The target is a sulfurtransferase TusA family protein from Ursidibacter, possibly a single domain of it.

Target sequence: MDYQLDLTAYSCPLPLLITKRAIQQLNKGDCLLLKVSPYIIFSDFELLCQQQGDLSITQKANNKYEWLINKN

Starting nanobody, numbered sequentially along the chain: QVQLQESGGGLVQAGSSLRLACAATGSTSGLFFMGWYRQAPGKQRGMVAIIDSNGEAEYADSVKGRFTISRDNAKNTVYLQMNSLKPEDTATYYCHALTMSLRSSRFPVREYWGQGTQVTVSS

A model of the two together, with the target as the first chain:
């Protein structure tokens, strides 16, 4: 399933915490699109995905403020 | 819809304690964060403390060691114990809650606010 989560309305620390809760709800084969604000640091989310395992995260080539998380 | 009801604000002297409570009612399935924000006159609203459904809490640096957030999941109620109060803690305190259901809607995260309770700390 493809999901979308708009984080642009939230300030620190909520974007990371919301994402942490959301990735716990993903099943194998799911994709989560994050819409992020410019102040959000990609490496924090990259670390979060690495700590959970079975997740990959990439920034979209055509929009650096849209990040894709795939549950492998 | 979720409704948040705050209680426990007031006027106290510096060094005193207060305990705020916030009860969530309505469609409370999916609540995962509850917490407290505050706003002093002329300042932006800022996070004070938040707590998830597992009891894991986060605090603003300015209140660490003095404030404690706790949660009663059976009552959908969050508490803020405020010890060693200072005049700079004077603000309107707002209860805040987030619900999430990733699979259920176009708007998987919903945000709710209380009307606020005044805390005034005199020197």
């Amino acid at each position: 399933m493809d999901y979308q989560l708009d984080l642009t309305a939230y300030s620190c620390p909520l974007p990371l915490l919301i994402t942490k809760r959301a990735i716990q709800q993903l099943n194998k084969g799911d994709c989560l699109l994050l819409k992020v604000s410019p102040y959000i640091i990609f490496s924090d989310f990259e670390l979060l995905c690495q700590q959970q395992g079975d997740l990959s995260i990439t920034q979209k080539a055509n929009n650096k403020y849209e990040w894709l998380i795939n549950k492998n | 819809q979720v409704q948040l009801q705050e209680s426990g604000g007031g006027l106290v002297q510096a060094g005193s304690s207060l305990r705020l409570a916030c009860a969530a009612t309505g469609s409370t399935s999916g609540l995962f964060f509850m917490g407290w924000y505050r706003q002093a006159p002329g300042k932006q609203r800022g996070m004070v403390a938040i707590i998830d459904s597992n009891g894991e809490a986060e605090y603003a640096d300015s209140v660490k060691g003095r404030f404690t957030i706790s949660r009663d999941n059976a009552k959908n109620t969050v508490y803020l114990q405020m010890n060693s109060l200072k005049p700079e803690d004077t603000a309107t305190y707002y209860c805040h809650a987030l619900t999430m259901s990733l699979r259920s809607s176009r708007f998987p995260v919903r945000e709710y606010w209380g009307q606020g309770t005044q805390v005034t700390v005199s020197s």

Every structure and binding outcome here is computed, not measured.

What does E111Q do to the starting nanobody, which serves as the reference? The substitution is predicted to be tolerated. In CDR3, glutamate and glutamine both rest against target Tyr10, suggesting that this contact needs no negative charge. Binder Phe32 also reaches target Ile18, but the reference stays.

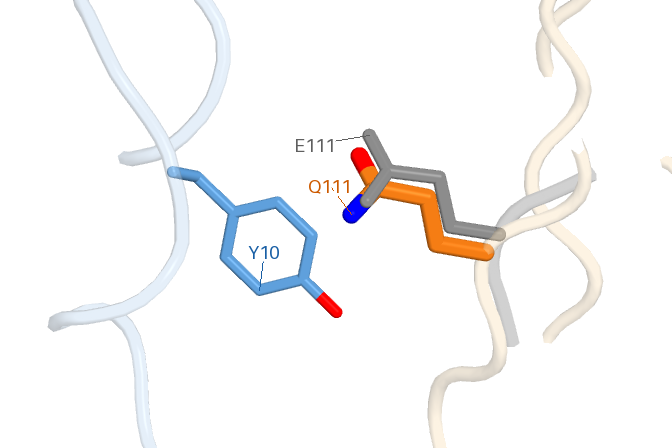
E111Q is shown beside target Tyr10, with the old side chain gray, the new one orange and target residues blue. Only one of the repeated predictions is pictured each time, with dashes for its possible hydrogen bonds; a bond that most other predictions lack is treated as absent in the text.

How does the CDR3 mutant M100Y/R103H fare? Predicted affinity is lower, and no reliable pose emerges. In the reference, Met100 lies against target Ile18, Arg21 and Ala22 on a helix, while Arg103 contacts target Tyr3 and hydrogen-bonds to the Gln25 backbone. Tyrosine may be too rigid or histidine too short, but their effects cannot be separated.

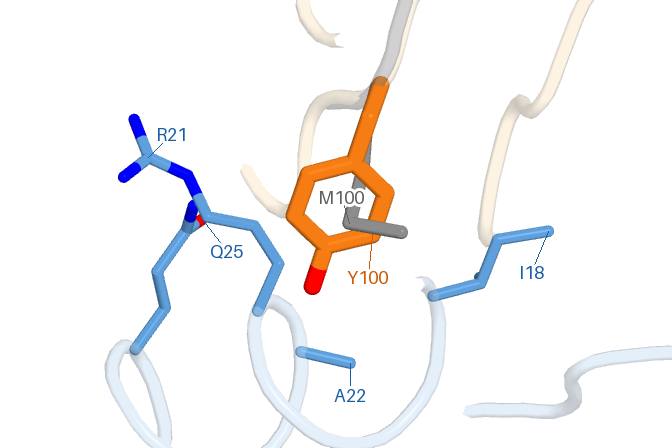
M100Y is shown with target Ile18, Arg21, Ala22 and Gln25.

What happens with S53W in CDR2? Predicted affinity is about the same. Serine only grazes target Arg21, whereas tryptophan covers Arg21 and Gln24. Binder Phe32 gains target Ile18, but binder Leu98 loses target Leu14, so the changes may cancel. The reference is kept.

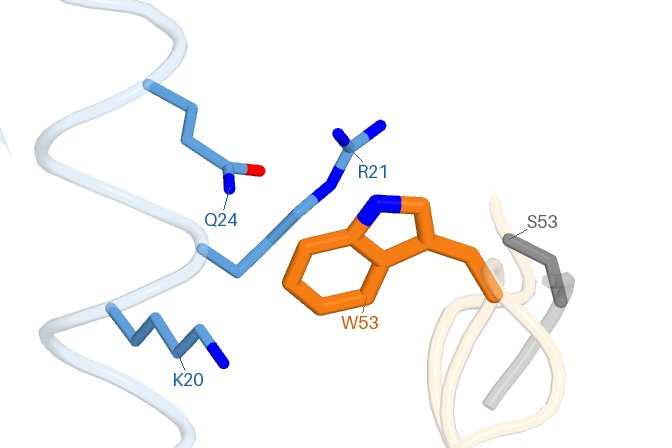
S53W is shown with target Lys20, Arg21 and Gln24.

And the mutant F32L/S101A? It is predicted to be tolerated and is not carried forward. In CDR1, leucine lies against target Arg21 as phenylalanine did, so a ring appears dispensable. In CDR3, alanine gives up serine's faint contact with target Gln25. Binder Asp52 gains a salt bridge to Arg21, without net benefit.

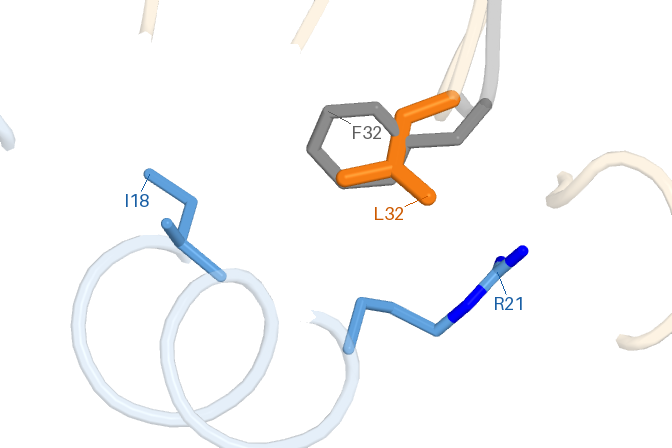
F32L is shown with target Ile18 and Arg21.

What comes of I50F/L98F/L102S/R103F? This mutant is predicted to be damaging and has no dependable pose. In the reference, CDR2's Ile50 brushes target Pro13, Leu14 and Leu17. In CDR3, Leu98 meets target Leu14 and Ile18, and Leu102 meets Tyr3, Ala22 and Gln25. Added rings might crowd the interface, serine offers less nonpolar surface, and phenylalanine cannot supply Arg103's hydrogen bond. No single cause is isolated.

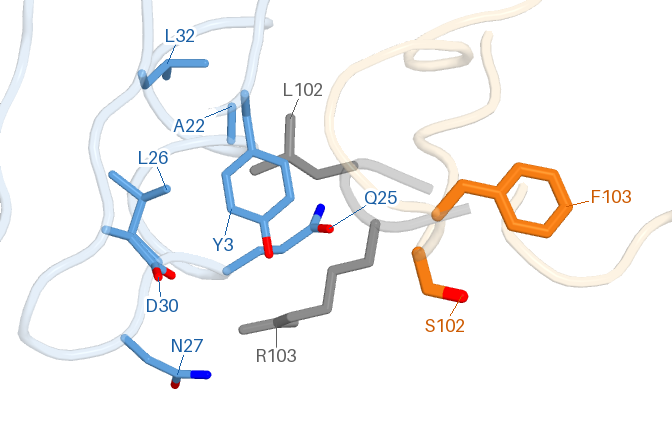
R103F and L102S are overlaid on the earlier pose, near target Tyr3, Ala22, Gln25 and Leu26.

How does F32K/L98R/R103W/V109D compare? Its predicted affinity is lower, and its placement is uncertain. Charges replace binder Phe32 beside target Arg21, Leu98 against target Leu14 and Ile18, and Val109 against target Tyr10, while tryptophan replaces the hydrogen-bonding Arg103. Repulsion and buried charge are plausible costs, though any of the substitutions could be responsible.

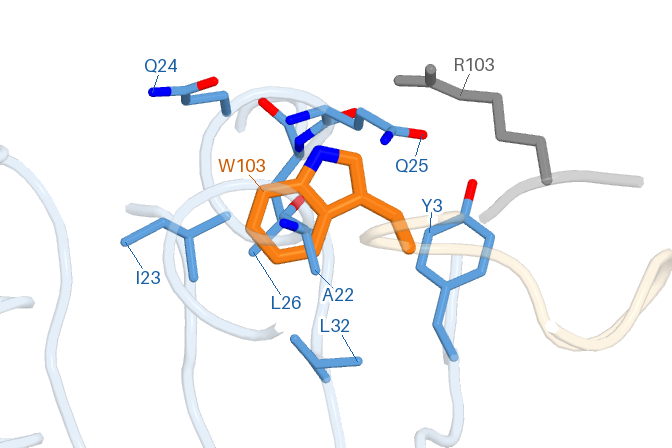
R103W is overlaid on the earlier pose, near target Tyr3, Ala22, Gln25 and Leu26.

What is the effect of I50L/M100Y? The pair is predicted to be damaging, with no trustworthy pose. Binder Ile50 has only light contacts to lose, whereas Met100 nestles against target Ile18, Arg21 and Ala22. Both mutants carrying Tyr100 fare poorly, which casts suspicion on its stiff, polar-tipped ring.

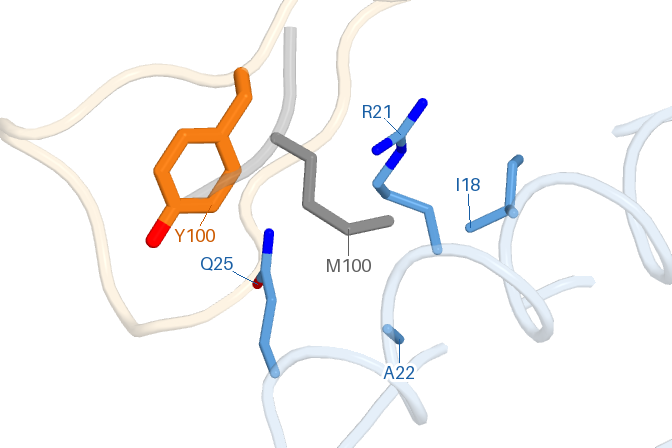
M100Y is drawn among target Ile18, Arg21, Ala22 and Gln25.

What about S101T/E111Y in CDR3? Predicted affinity is essentially unchanged, although the nanobody docks differently. Ser101 skimmed target Gln25, whereas Thr101 makes a backbone-to-backbone hydrogen bond with Gln4. Tyr111 contacts target Asp6 and Ala9 instead of Tyr10. The new arrangement offers no evident advantage, and the reference stands.

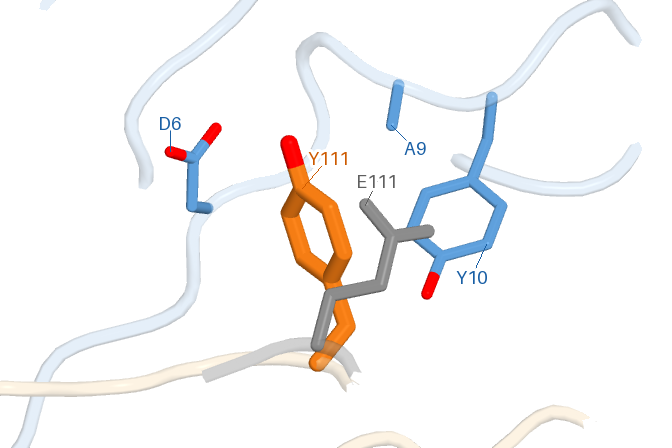
E111Y is shown near target Asp6, Ala9 and Tyr10, with the old binder overlaid on the new pose.

Where does L98D/L102F leave the design? Predicted affinity is much lower, and no convincing pose is found. Aspartate puts a charge where binder Leu98 met target Leu14 and Ile18, which probably costs hydration without offering a partner. Phenylalanine may also fit poorly in Leu102's place by target Tyr3, Ala22 and Gln25. Their shares are unknown.

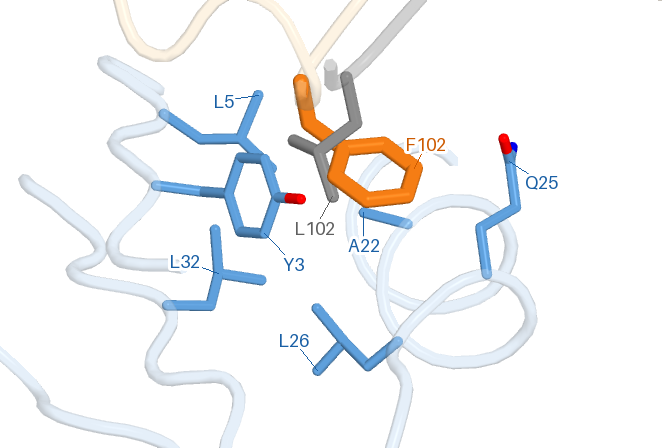
L102F is shown with target Tyr3, Leu5, Ala22 and Gln25.

What does I50L do alone? It is predicted to be tolerated, leaving the reference in place. Leucine settles against target Leu14, which isoleucine only brushed, while binder Arg103 loses its hydrogen bond to the target Gln25 backbone. This points to Tyr100 as the likely liability in I50L/M100Y.

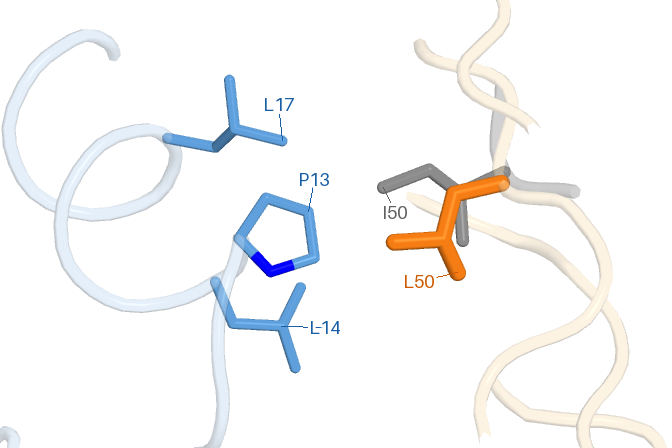
I50L is shown with target Pro13, Leu14 and Leu17.

How does the nanobody respond to F33I in CDR1? The substitution is predicted to be strongly advantageous, and this mutant becomes the reference. Both side chains contact target Leu17, but the gains appear elsewhere: binder Phe32 reaches target Ile18, binder Ile50 presses on target Pro13, and binder Glu56 forms a salt bridge with target Lys20. The smaller side chain may let the surrounding surface seat more closely against the helix.

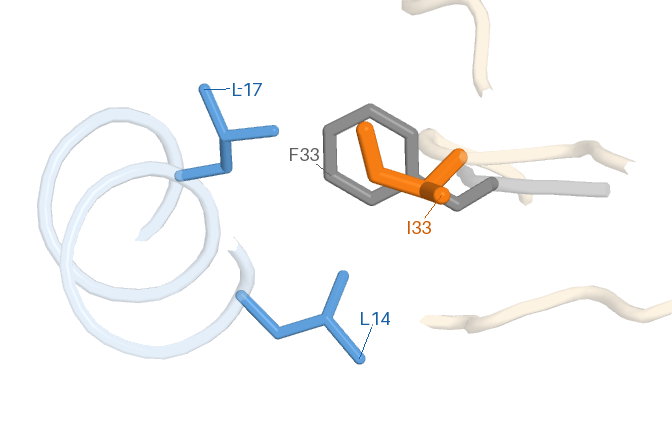
F33I is shown with target Leu14 and Leu17.

What follows from D52G in CDR2? Predicted affinity falls below that of the new reference. Aspartate only grazes target Lys20, and glycine makes no lasting contact, so the contacts explain little. Losing a negative charge near the target's Lys20 and Arg21, or loosening the loop, could account for it.

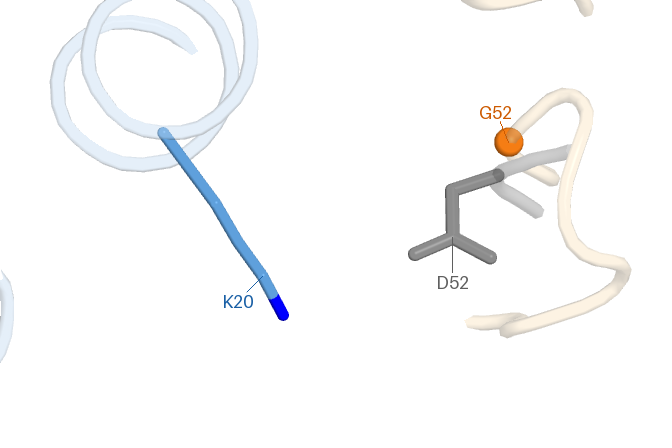
D52G is shown with target Lys20.

How does F32R turn out? It is predicted to be severely damaging. Phenylalanine lay against target Ile18 and Arg21, but arginine merely skims Gln25 in a shifted pose, perhaps repelled by Arg21. Binder Asp52 gains a salt bridge to Arg21, yet binder Leu98 loses target Leu14 and binder Arg103 loses its hydrogen bond to target Gln25.

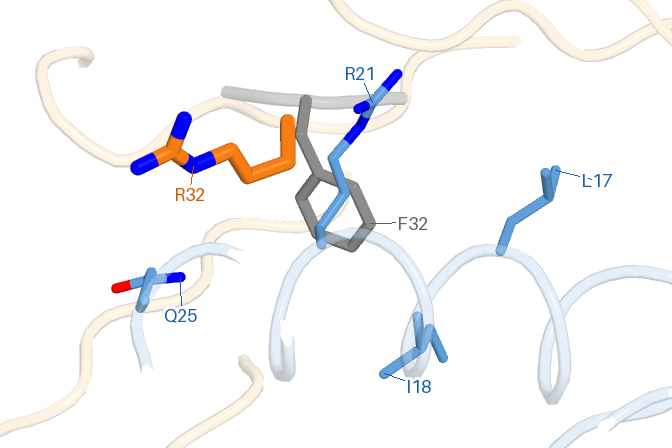
F32R is shown with target Leu17, Ile18, Arg21 and Gln25.

What does E58T/V109T bring? Predicted affinity is higher, making this mutant the reference. In CDR2, Thr58 touches target Pro13 more lightly than glutamate did. In CDR3, Val109 lay against target Ile18 in the preceding reference, whereas Thr109 contacts and hydrogen-bonds to Tyr10. As the pose shifts, binder Phe32 trades target Ile18 for Leu17, binder Leu98 gains Tyr10, binder Leu102 gains Arg21, and both Leu102 and Arg103 leave Tyr3. Threonine's hydroxyl on a valine-like shape may help, but neither substitution is tested alone.

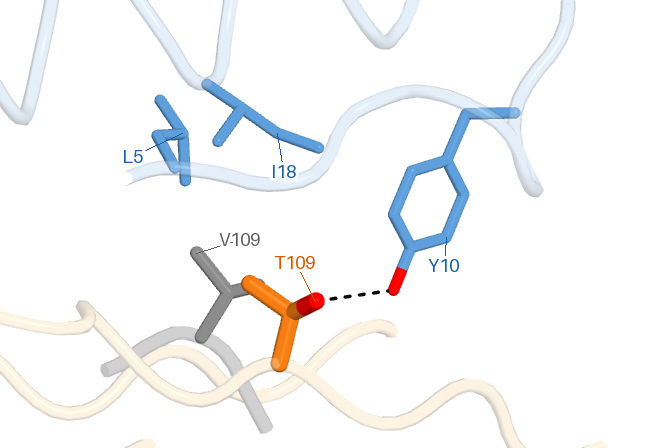
V109T is shown with target Leu5, Tyr10 and Ile18.

What is the result of M100F? The substitution is predicted to be damaging. Phenylalanine keeps methionine's contacts with target Ile18, Arg21 and Ala22 and adds Leu5 and Gln25, but the pose moves. Binder Leu102 trades target Arg21 for Tyr3 and a hydrogen bond to Gln25, while binder Ser105 loses its contact with target Tyr3 and its backbone pairing with Gln4. As with tyrosine, a rigid ring seems to fit less well than flexible methionine.

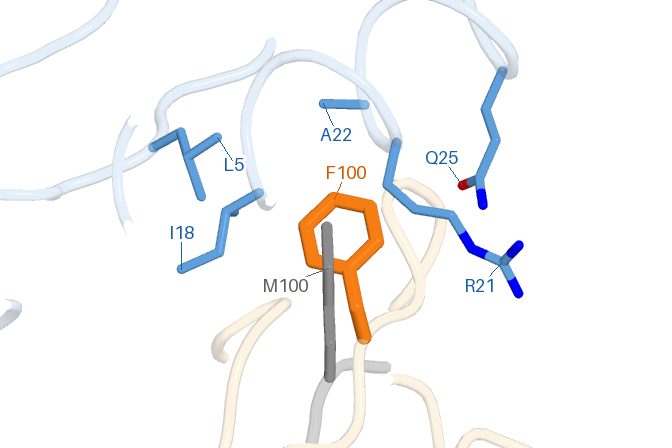
M100F is shown with target Leu5, Ile18, Arg21, Ala22 and Gln25.

How does F32Y/I33V/A57P/S105R perform? It is predicted to be advantageous and becomes the reference. Tyr32 retains phenylalanine's contacts with target Leu17 and Arg21 and adds a hydrogen bond to the Leu17 backbone. Val33 touches target Leu14 and Leu17 more lightly than isoleucine did, and CDR2 position 57 makes no stable contact as alanine or proline. In CDR3, Arg105 keeps serine's interactions with target Tyr3 and Gln4, adding contact with Met1 and a hydrogen bond to the Asp2 backbone. Binder Thr109 also gains target Ile18. The new hydrogen bonds are plausible contributors, but no substitution can be credited individually.

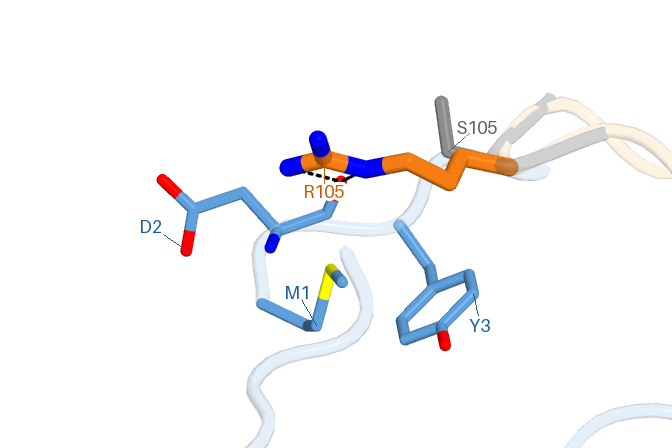
S105R is shown with target Met1, Asp2 and Tyr3.

This mutant is the best overall, with a confidently modelled interface and much higher predicted affinity than the starting nanobody. It carries F32Y/F33V/A57P/E58T/S105R/V109T.

Final sequence: QVQLQESGGGLVQAGSSLRLACAATGSTSGLYVMGWYRQAPGKQRGMVAIIDSNGEPTYADSVKGRFTISRDNAKNTVYLQMNSLKPEDTATYYCHALTMSLRSRRFPTREYWGQGTQVTVSS

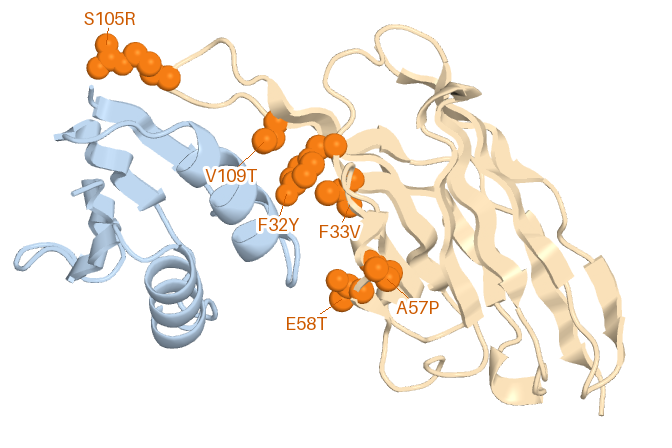
The final complex is shown with the target pale blue, the binder pale orange and side chains that differ from the start as orange spheres.

The predictions favor a binder that covers the target's helical face with well-fitted nonpolar side chains: Leu98 against target Tyr10, Leu14 and Ile18, flexible Met100 against Ile18, Arg21 and Ala22, and Leu102 against Arg21 and Gln25. Binder Phe107 extends this cover to target Tyr3 and Leu5. Position 33 does best with a compact aliphatic residue, the clearest single gain, and position 32 suits an uncharged side chain that can lie along target Arg21.

Around this core, the favored design has polar partners: binder Glu56 for target Lys20, Ser53 for Arg21, Tyr32 for the Leu17 backbone, Thr109 for Tyr10 and Arg105 for the backbone of Asp2 and Gln4. The predictions argue for keeping binder Asp52 and avoiding arginine at 32, aromatic rings at 100 and, less certainly, charge at 98. Extra contact by one side chain is no guarantee of higher predicted affinity when its neighbors lose theirs.